The target was 2'-5' RNA ligase from Actinomycetes.

Target sequence: MRRHLSIALRGPAAEPLERLRQVWDPRMADVVPAHVTLVYPEETLDESLLLERAESRFGEQPPFRLSLGGVFAMDGGVFVRVLDVDGAWAGLRRLLLAPPMVPVDFPPHVTIAHPRTSAQGARCHAALAGRELAGEFRVKEIQFTETGAGSFSVLRQFCLGSARTVSGGADRLQGRFLQ

Starting nanobody, numbered sequentially along its chain: EVQLVESGGGLVQPGGSLRLSCAASGFSFEFFIMYWVRQAPGKGLEWVATISNNGRYTYYVDSVKGRFTISRDNAKKSLYLQMNSLRAEDTAVYYCARSKGHFHANPGGSDLFAYRGQGTLVTVSS

Every structure and every effect on binding was computed from a model of the interface, not measured.

The first trial put isoleucine in place of Phe27 and phenylalanine in place of Tyr115 in the binder. The old residues only grazed target Asp75 and Arg116, respectively. Binding was predicted to be impaired, so the starting design remained the baseline, the best design so far. The variant could not be placed reliably on the target, and neither replacement could be blamed alone.

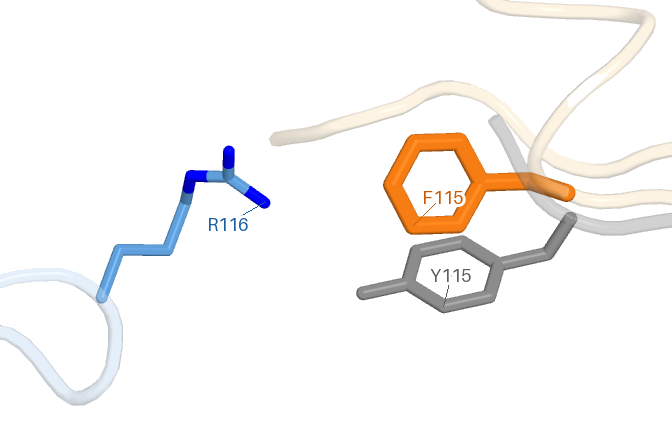
Phenylalanine (new, orange) in place of binder Tyr115 (old, gray), with target Arg116 (blue). The close-ups each come from a single predicted structure, whose polar contacts are dashed; the description keeps to bonds found in a majority of the models.

The second trial put threonine in place of Ser52, a CDR2 residue lightly touching target Val102 and Pro103. The variant showed poorer predicted binding and was dropped. No dependable pose emerged, though threonine's extra methyl group may have crowded the loop.

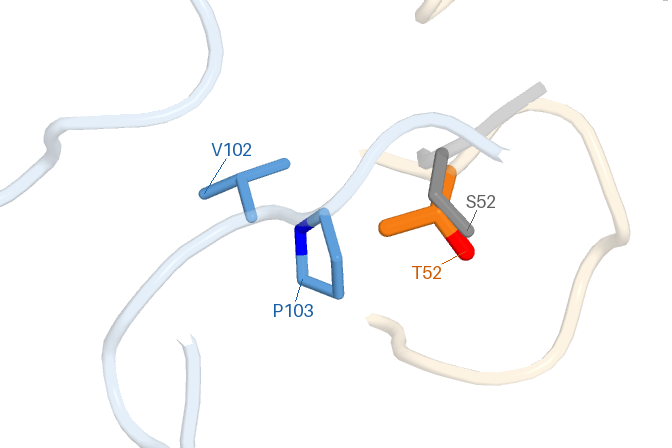
Threonine in place of binder Ser52, with target Val102 and Pro103.

The third trial put asparagine in place of Phe27, at the fringe of target Asp75. The prediction was a worse binder with an uncertain pose, and the baseline stood. Since the ring hardly met the target, it may have served to support CDR1.

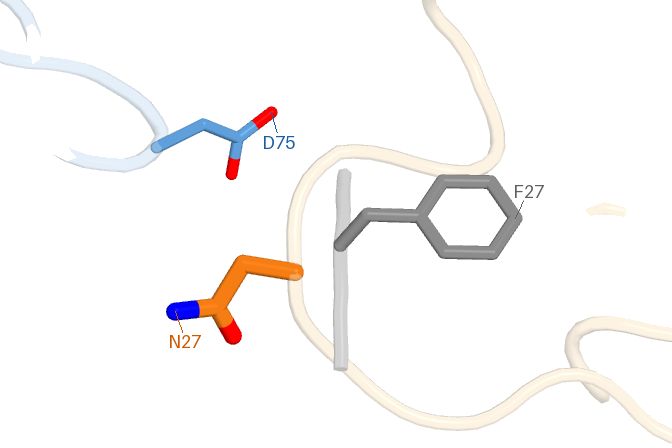
Asparagine in place of binder Phe27, with target Asp75.

The fourth trial put aspartate in place of Lys100, whose positive charge in CDR3 lay near that of target Arg116. This left the nanobody a stronger predicted binder and became the baseline. Asp100 formed a salt bridge with the arginine, so the gain probably came from turning repulsion into attraction.

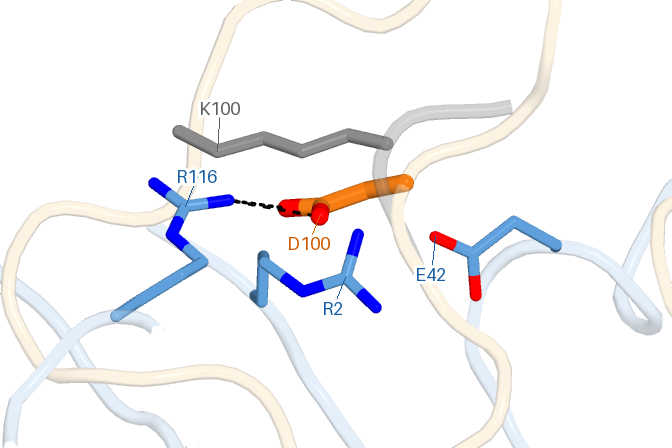
Aspartate in place of binder Lys100, with target Arg2, Glu42 and Arg116.

The fifth trial put asparagine in place of Ser28, which rested against target Met74 and hydrogen-bonded to target Asp75 through both backbone and side chain. Bearing this CDR1 replacement, the binder was expected to bind far less strongly, and serine stayed. The new contacts were uncertain, but the longer amide may have been unable to reproduce the hydroxyl's geometry.

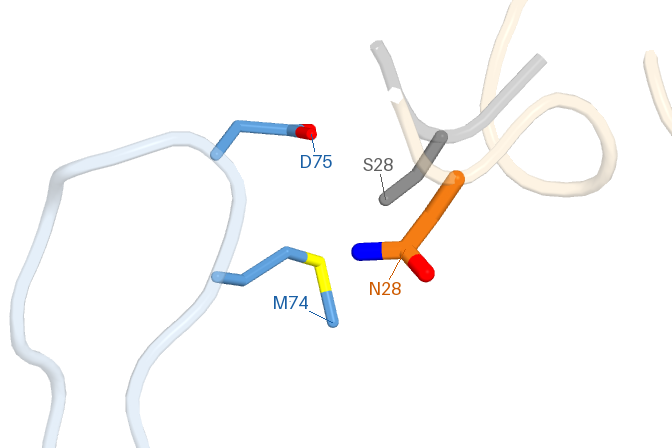
Asparagine in place of binder Ser28, with target Met74 and Asp75.

The sixth trial put proline in place of His102, a CDR3 residue that lay against target Tyr40 and Val104, with a backbone hydrogen bond to the tyrosine. Predicted binding improved, and the variant became the baseline. Proline kept those contacts and added target Phe106, while binder Phe31 reached target Pro107 and binder Phe103 reached target Phe72 and Pro107. The rigid ring probably encouraged nonpolar packing in this version of the loop.

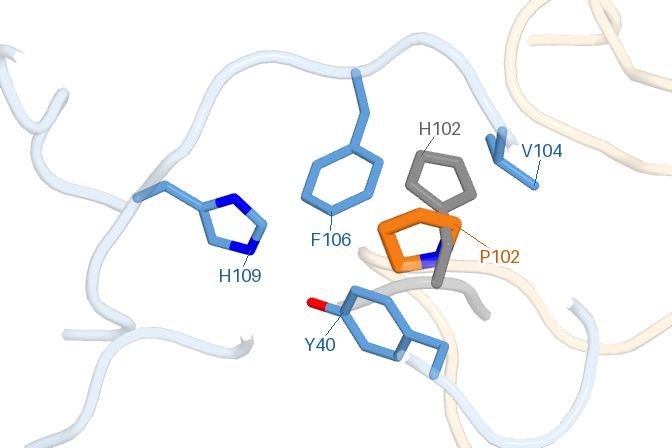
Proline in place of binder His102, with target Tyr40, Val104, Phe106 and His109.

The seventh trial put alanine in place of Tyr59 in CDR2. The tyrosine covered target Leu45, Pro100, Met101 and Val102 and hydrogen-bonded to the backbone of Pro100 and Met101. The variant showed poorer computed binding and was set aside. Alanine made no lasting contact, and binder Ser99 lost its packing against target Glu42, suggesting that this baseline could not compensate for the missing ring.

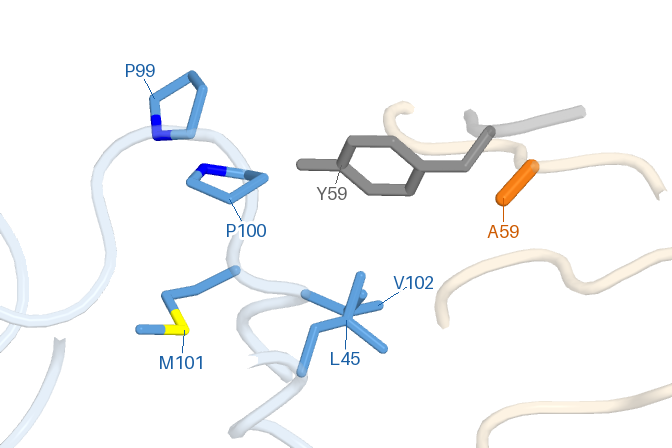
Alanine in place of binder Tyr59, with target Leu45 and Pro99 through Val102.

The eighth trial put histidine in place of Pro102 and glycine in place of His104. The proline had touched target Tyr40, Val104 and Phe106, while His104 had hydrogen-bonded to target Asp75 and, through its backbone, Arg116. The prediction was a better binder, and both replacements entered the baseline.

The pose shifted. The restored His102 packed against target Tyr40, Phe106 and His109, Gly104 made a backbone hydrogen bond to target His114, and binder Ser99 and Gly101 gained hydrogen bonds to target Glu42. Glycine's flexibility may have let CDR3 settle differently, although the two replacements were tested together.

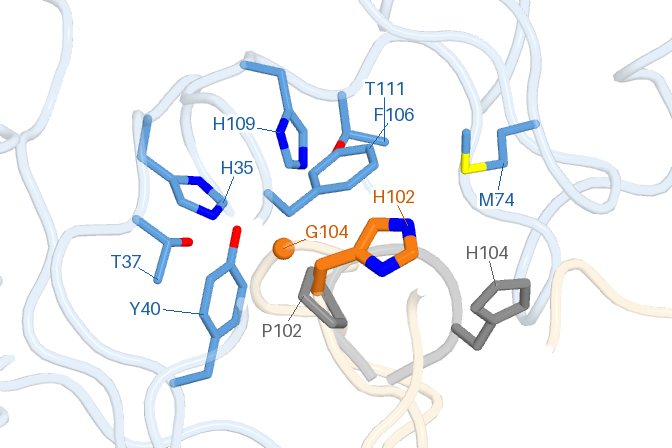
Histidine in place of binder Pro102 and glycine in place of His104, with target residues including Tyr40, Phe106 and His109.

The ninth trial put lysine in place of Gly101, whose backbone bonded to target Glu42, and leucine in place of Phe103, which lay against target Asp75, Phe79, His114 and Pro115. The pair left a much weaker predicted binder and was discarded. Lysine only brushed its surroundings, leucine packed against target His109 instead, and binder Ser99, His102 and Asn106 lost hydrogen bonds. Either added bulk or the missing aromatic ring could have unsettled the loop.

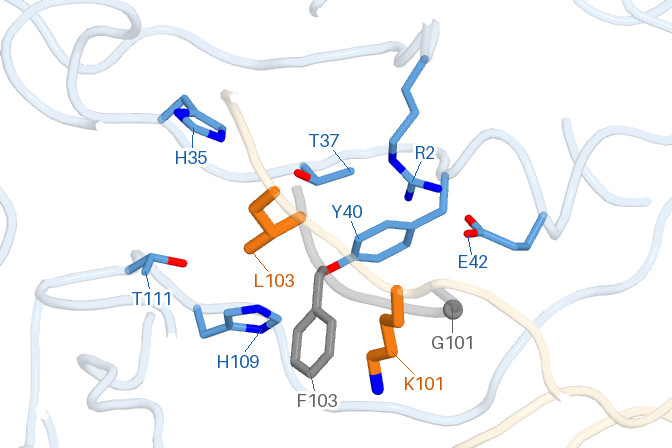
Lysine in place of binder Gly101 and leucine in place of Phe103, with target residues including Tyr40, Glu42 and His109.

The tenth trial put glutamate in place of Asp100, which paired with target Arg116 and bonded through its backbone to target Glu42. So modified, the binder was predicted to bind about as strongly, and aspartate stayed. Glutamate kept both interactions and reached target Arg2, although neighboring hydrogen bonds to Glu42 were lost. Charge apparently mattered more than length.

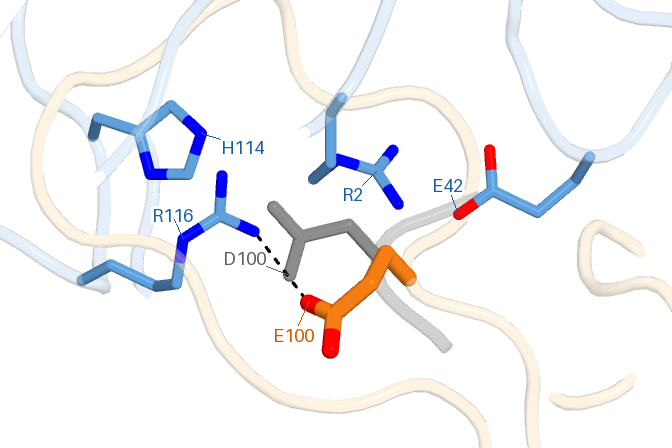
Glutamate in place of binder Asp100, with target Arg2, Glu42, His114 and Arg116.

The eleventh trial put tryptophan in place of Ser110, a CDR3 residue that touched and hydrogen-bonded to target Arg116. Modelled binding was essentially preserved, and the baseline stood. Tryptophan lay against target Arg2 and Arg116, and binder Asp100 gained a salt bridge to Arg2. These gains may have offset the hydrogen bonds lost to target Arg116 and Glu42.

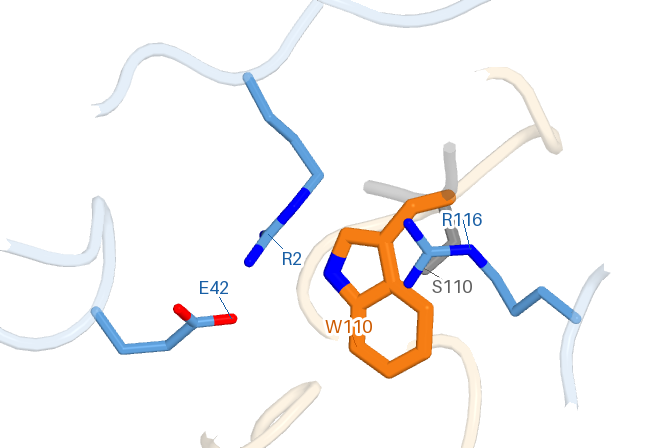
Tryptophan in place of binder Ser110, with target Arg2, Glu42 and Arg116.

The twelfth trial put threonine in place of both Ser28, which contacted target Met74 and Asp75, and Ser110, which contacted target Arg116. The variant showed roughly unchanged predicted binding and was not adopted. Thr28 lost the methionine contact but still hydrogen-bonded to Asp75, while Thr110 touched Arg116 without bonding to it. Keeping a short hydroxyl side chain probably explained the tolerance at position 28.

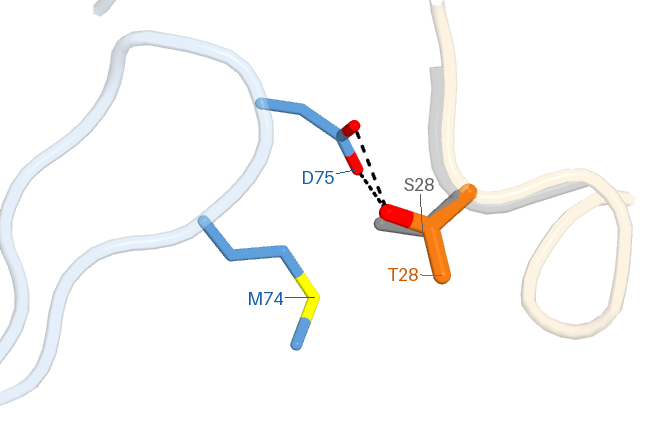
Threonine in place of binder Ser28, with target Met74 and Asp75.

The thirteenth trial put lysine in place of Ser28, again beside target Met74 and Asp75. The prediction was a far worse binder, which was rejected. Lysine kept only the backbone bond to Asp75, and binder Asn53 lost its hold on target Asp105. A long, positive side chain seemed a poor substitute for a well-placed hydroxyl, even beside an acid.

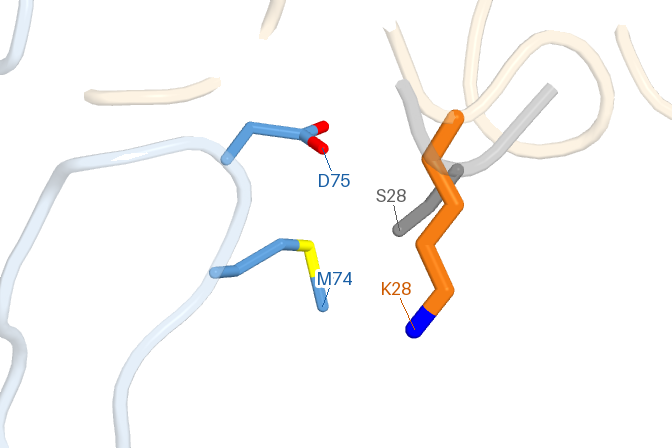
Lysine in place of binder Ser28, with target Met74 and Asp75.

The fourteenth trial put glutamate in place of Ser99, which hydrogen-bonded to target Glu42, and glutamine in place of Asp100, the partner of target Arg116. This left a far weaker binder in the model, and neither replacement was kept. Glu99 brought negative charge close to Glu42, while neutral Gln100 made backbone hydrogen bonds but no salt bridge. Both changes plausibly hurt, in unknown proportions.

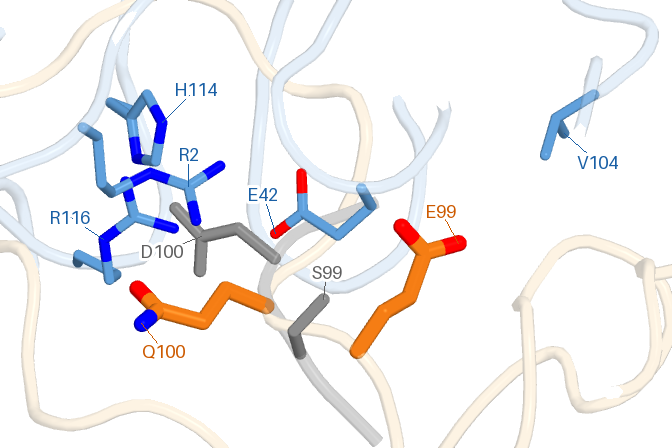
Glutamate in place of binder Ser99 and glutamine in place of Asp100, with target residues including Arg2, Glu42 and Arg116.

The fifteenth trial put tyrosine in place of Asn53 and isoleucine in place of Tyr57, both in CDR2. Asn53 had touched target Val104 and Asp105, bonding to the latter's backbone, and Tyr57 had rested on target Pro103. With these replacements, the binder was expected to bind much less strongly, and the baseline stood. No reliable pose was available to distinguish a lost hydrogen bond from disturbed packing as the cause.

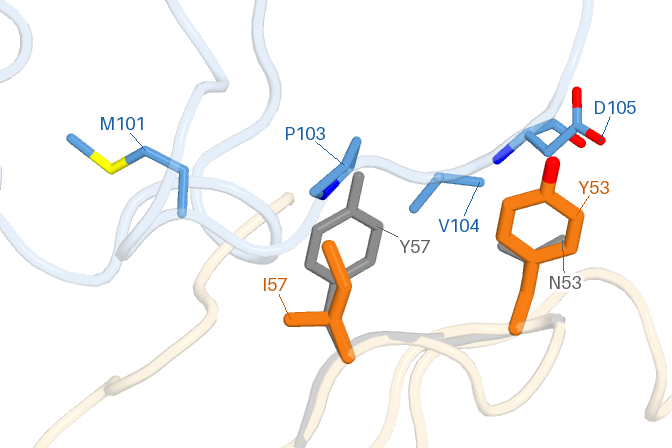
Tyrosine in place of binder Asn53 and isoleucine in place of Tyr57, with target Met101, Pro103, Val104 and Asp105.

The sixteenth trial again put alanine in place of Tyr59, which still contacted target Leu45 and Pro100 through Val102. Predicted binding improved, and the variant became the baseline. Alanine only skimmed target Leu45 and Val102, and binder Tyr57 took up packing on that valine as binder Ile33 let go. These contacts did not readily explain the gain. The contrast with the seventh trial suggested that the intervening CDR3 replacements and shifted pose had changed the tyrosine's value.

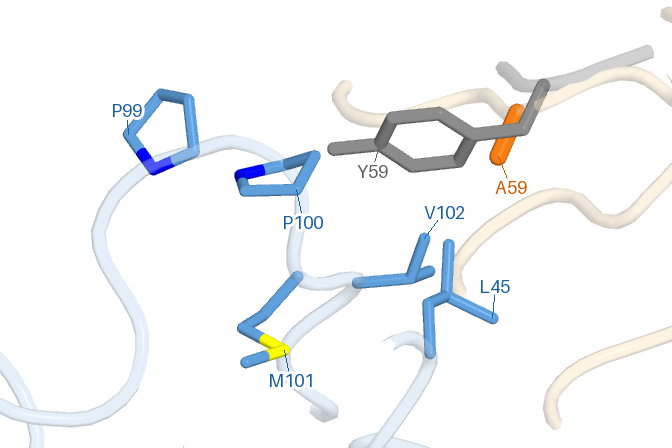
Alanine in place of binder Tyr59, with target Leu45 and Pro99 through Val102.

The seventeenth trial put glutamate in place of Gly104, whose backbone bonded to target His114, and glutamine in place of Asp111, which had no persistent target contact. The variant showed far poorer predicted binding and was dropped. Glu104 engaged target His4, Met28 and His114 and formed a salt bridge with target Arg116, while Gln111 remained unengaged. However, binder Phe32, His102 and Phe103 lost contacts, so glutamate may have displaced its neighbors, though its effect was not isolated.

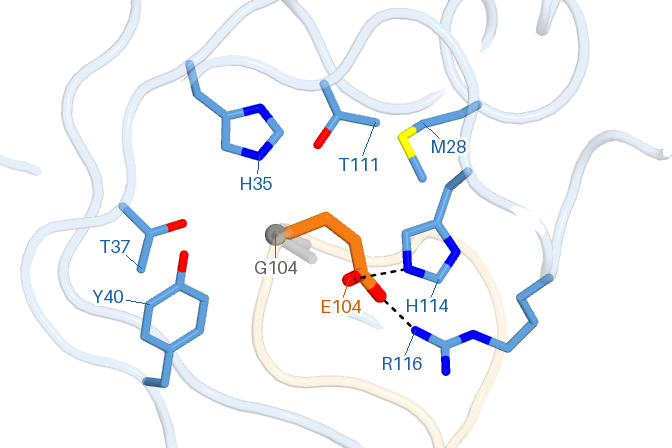
Glutamate in place of binder Gly104, with target residues including Met28, His114 and Arg116.

The best design overall carried alanine in place of Tyr59, aspartate in place of Lys100 and glycine in place of His104. Its interface was confidently modelled, and its predicted binding was far better than that of the start.

Final sequence: EVQLVESGGGLVQPGGSLRLSCAASGFSFEFFIMYWVRQAPGKGLEWVATISNNGRYTAYVDSVKGRFTISRDNAKKSLYLQMNSLRAEDTAVYYCARSDGHFGANPGGSDLFAYRGQGTLVTVSS

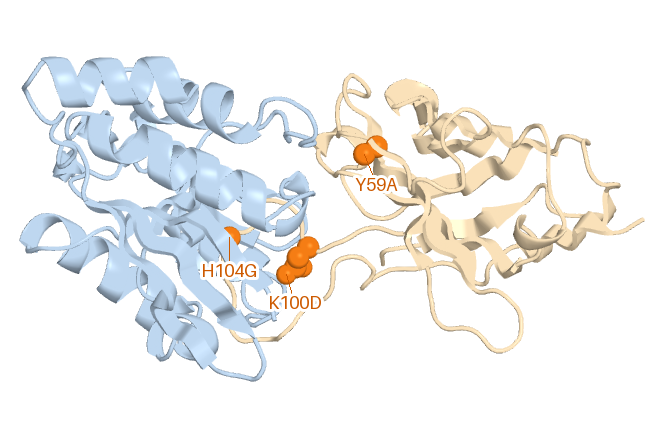
The final complex, with the target pale blue, the binder pale orange and side chains differing from the start as orange spheres.

Against this target, the predictions favored an interface carried mainly by CDR3. Binder position 100 called for an acid facing target Arg116. The preferred loop also had small residues at 99 and 101 beside target Glu42, histidine at 102 together with glycine at 104, and phenylalanine at 103 against target Phe79 and His114. Support came from serine or threonine at binder position 28, bonding to target Asp75, and from binder Asn53 and Tyr57 along the target's Val102 to Asp105 loop. Binder position 110 tolerated varied sizes, whereas alanine at 59 helped only after CDR3 had changed. The predictions disfavored losing the binder's Phe27, branching at 52, longer side chains at 28, like charges facing target Glu42 or Arg116, and variants with added bulk at 101 or 104.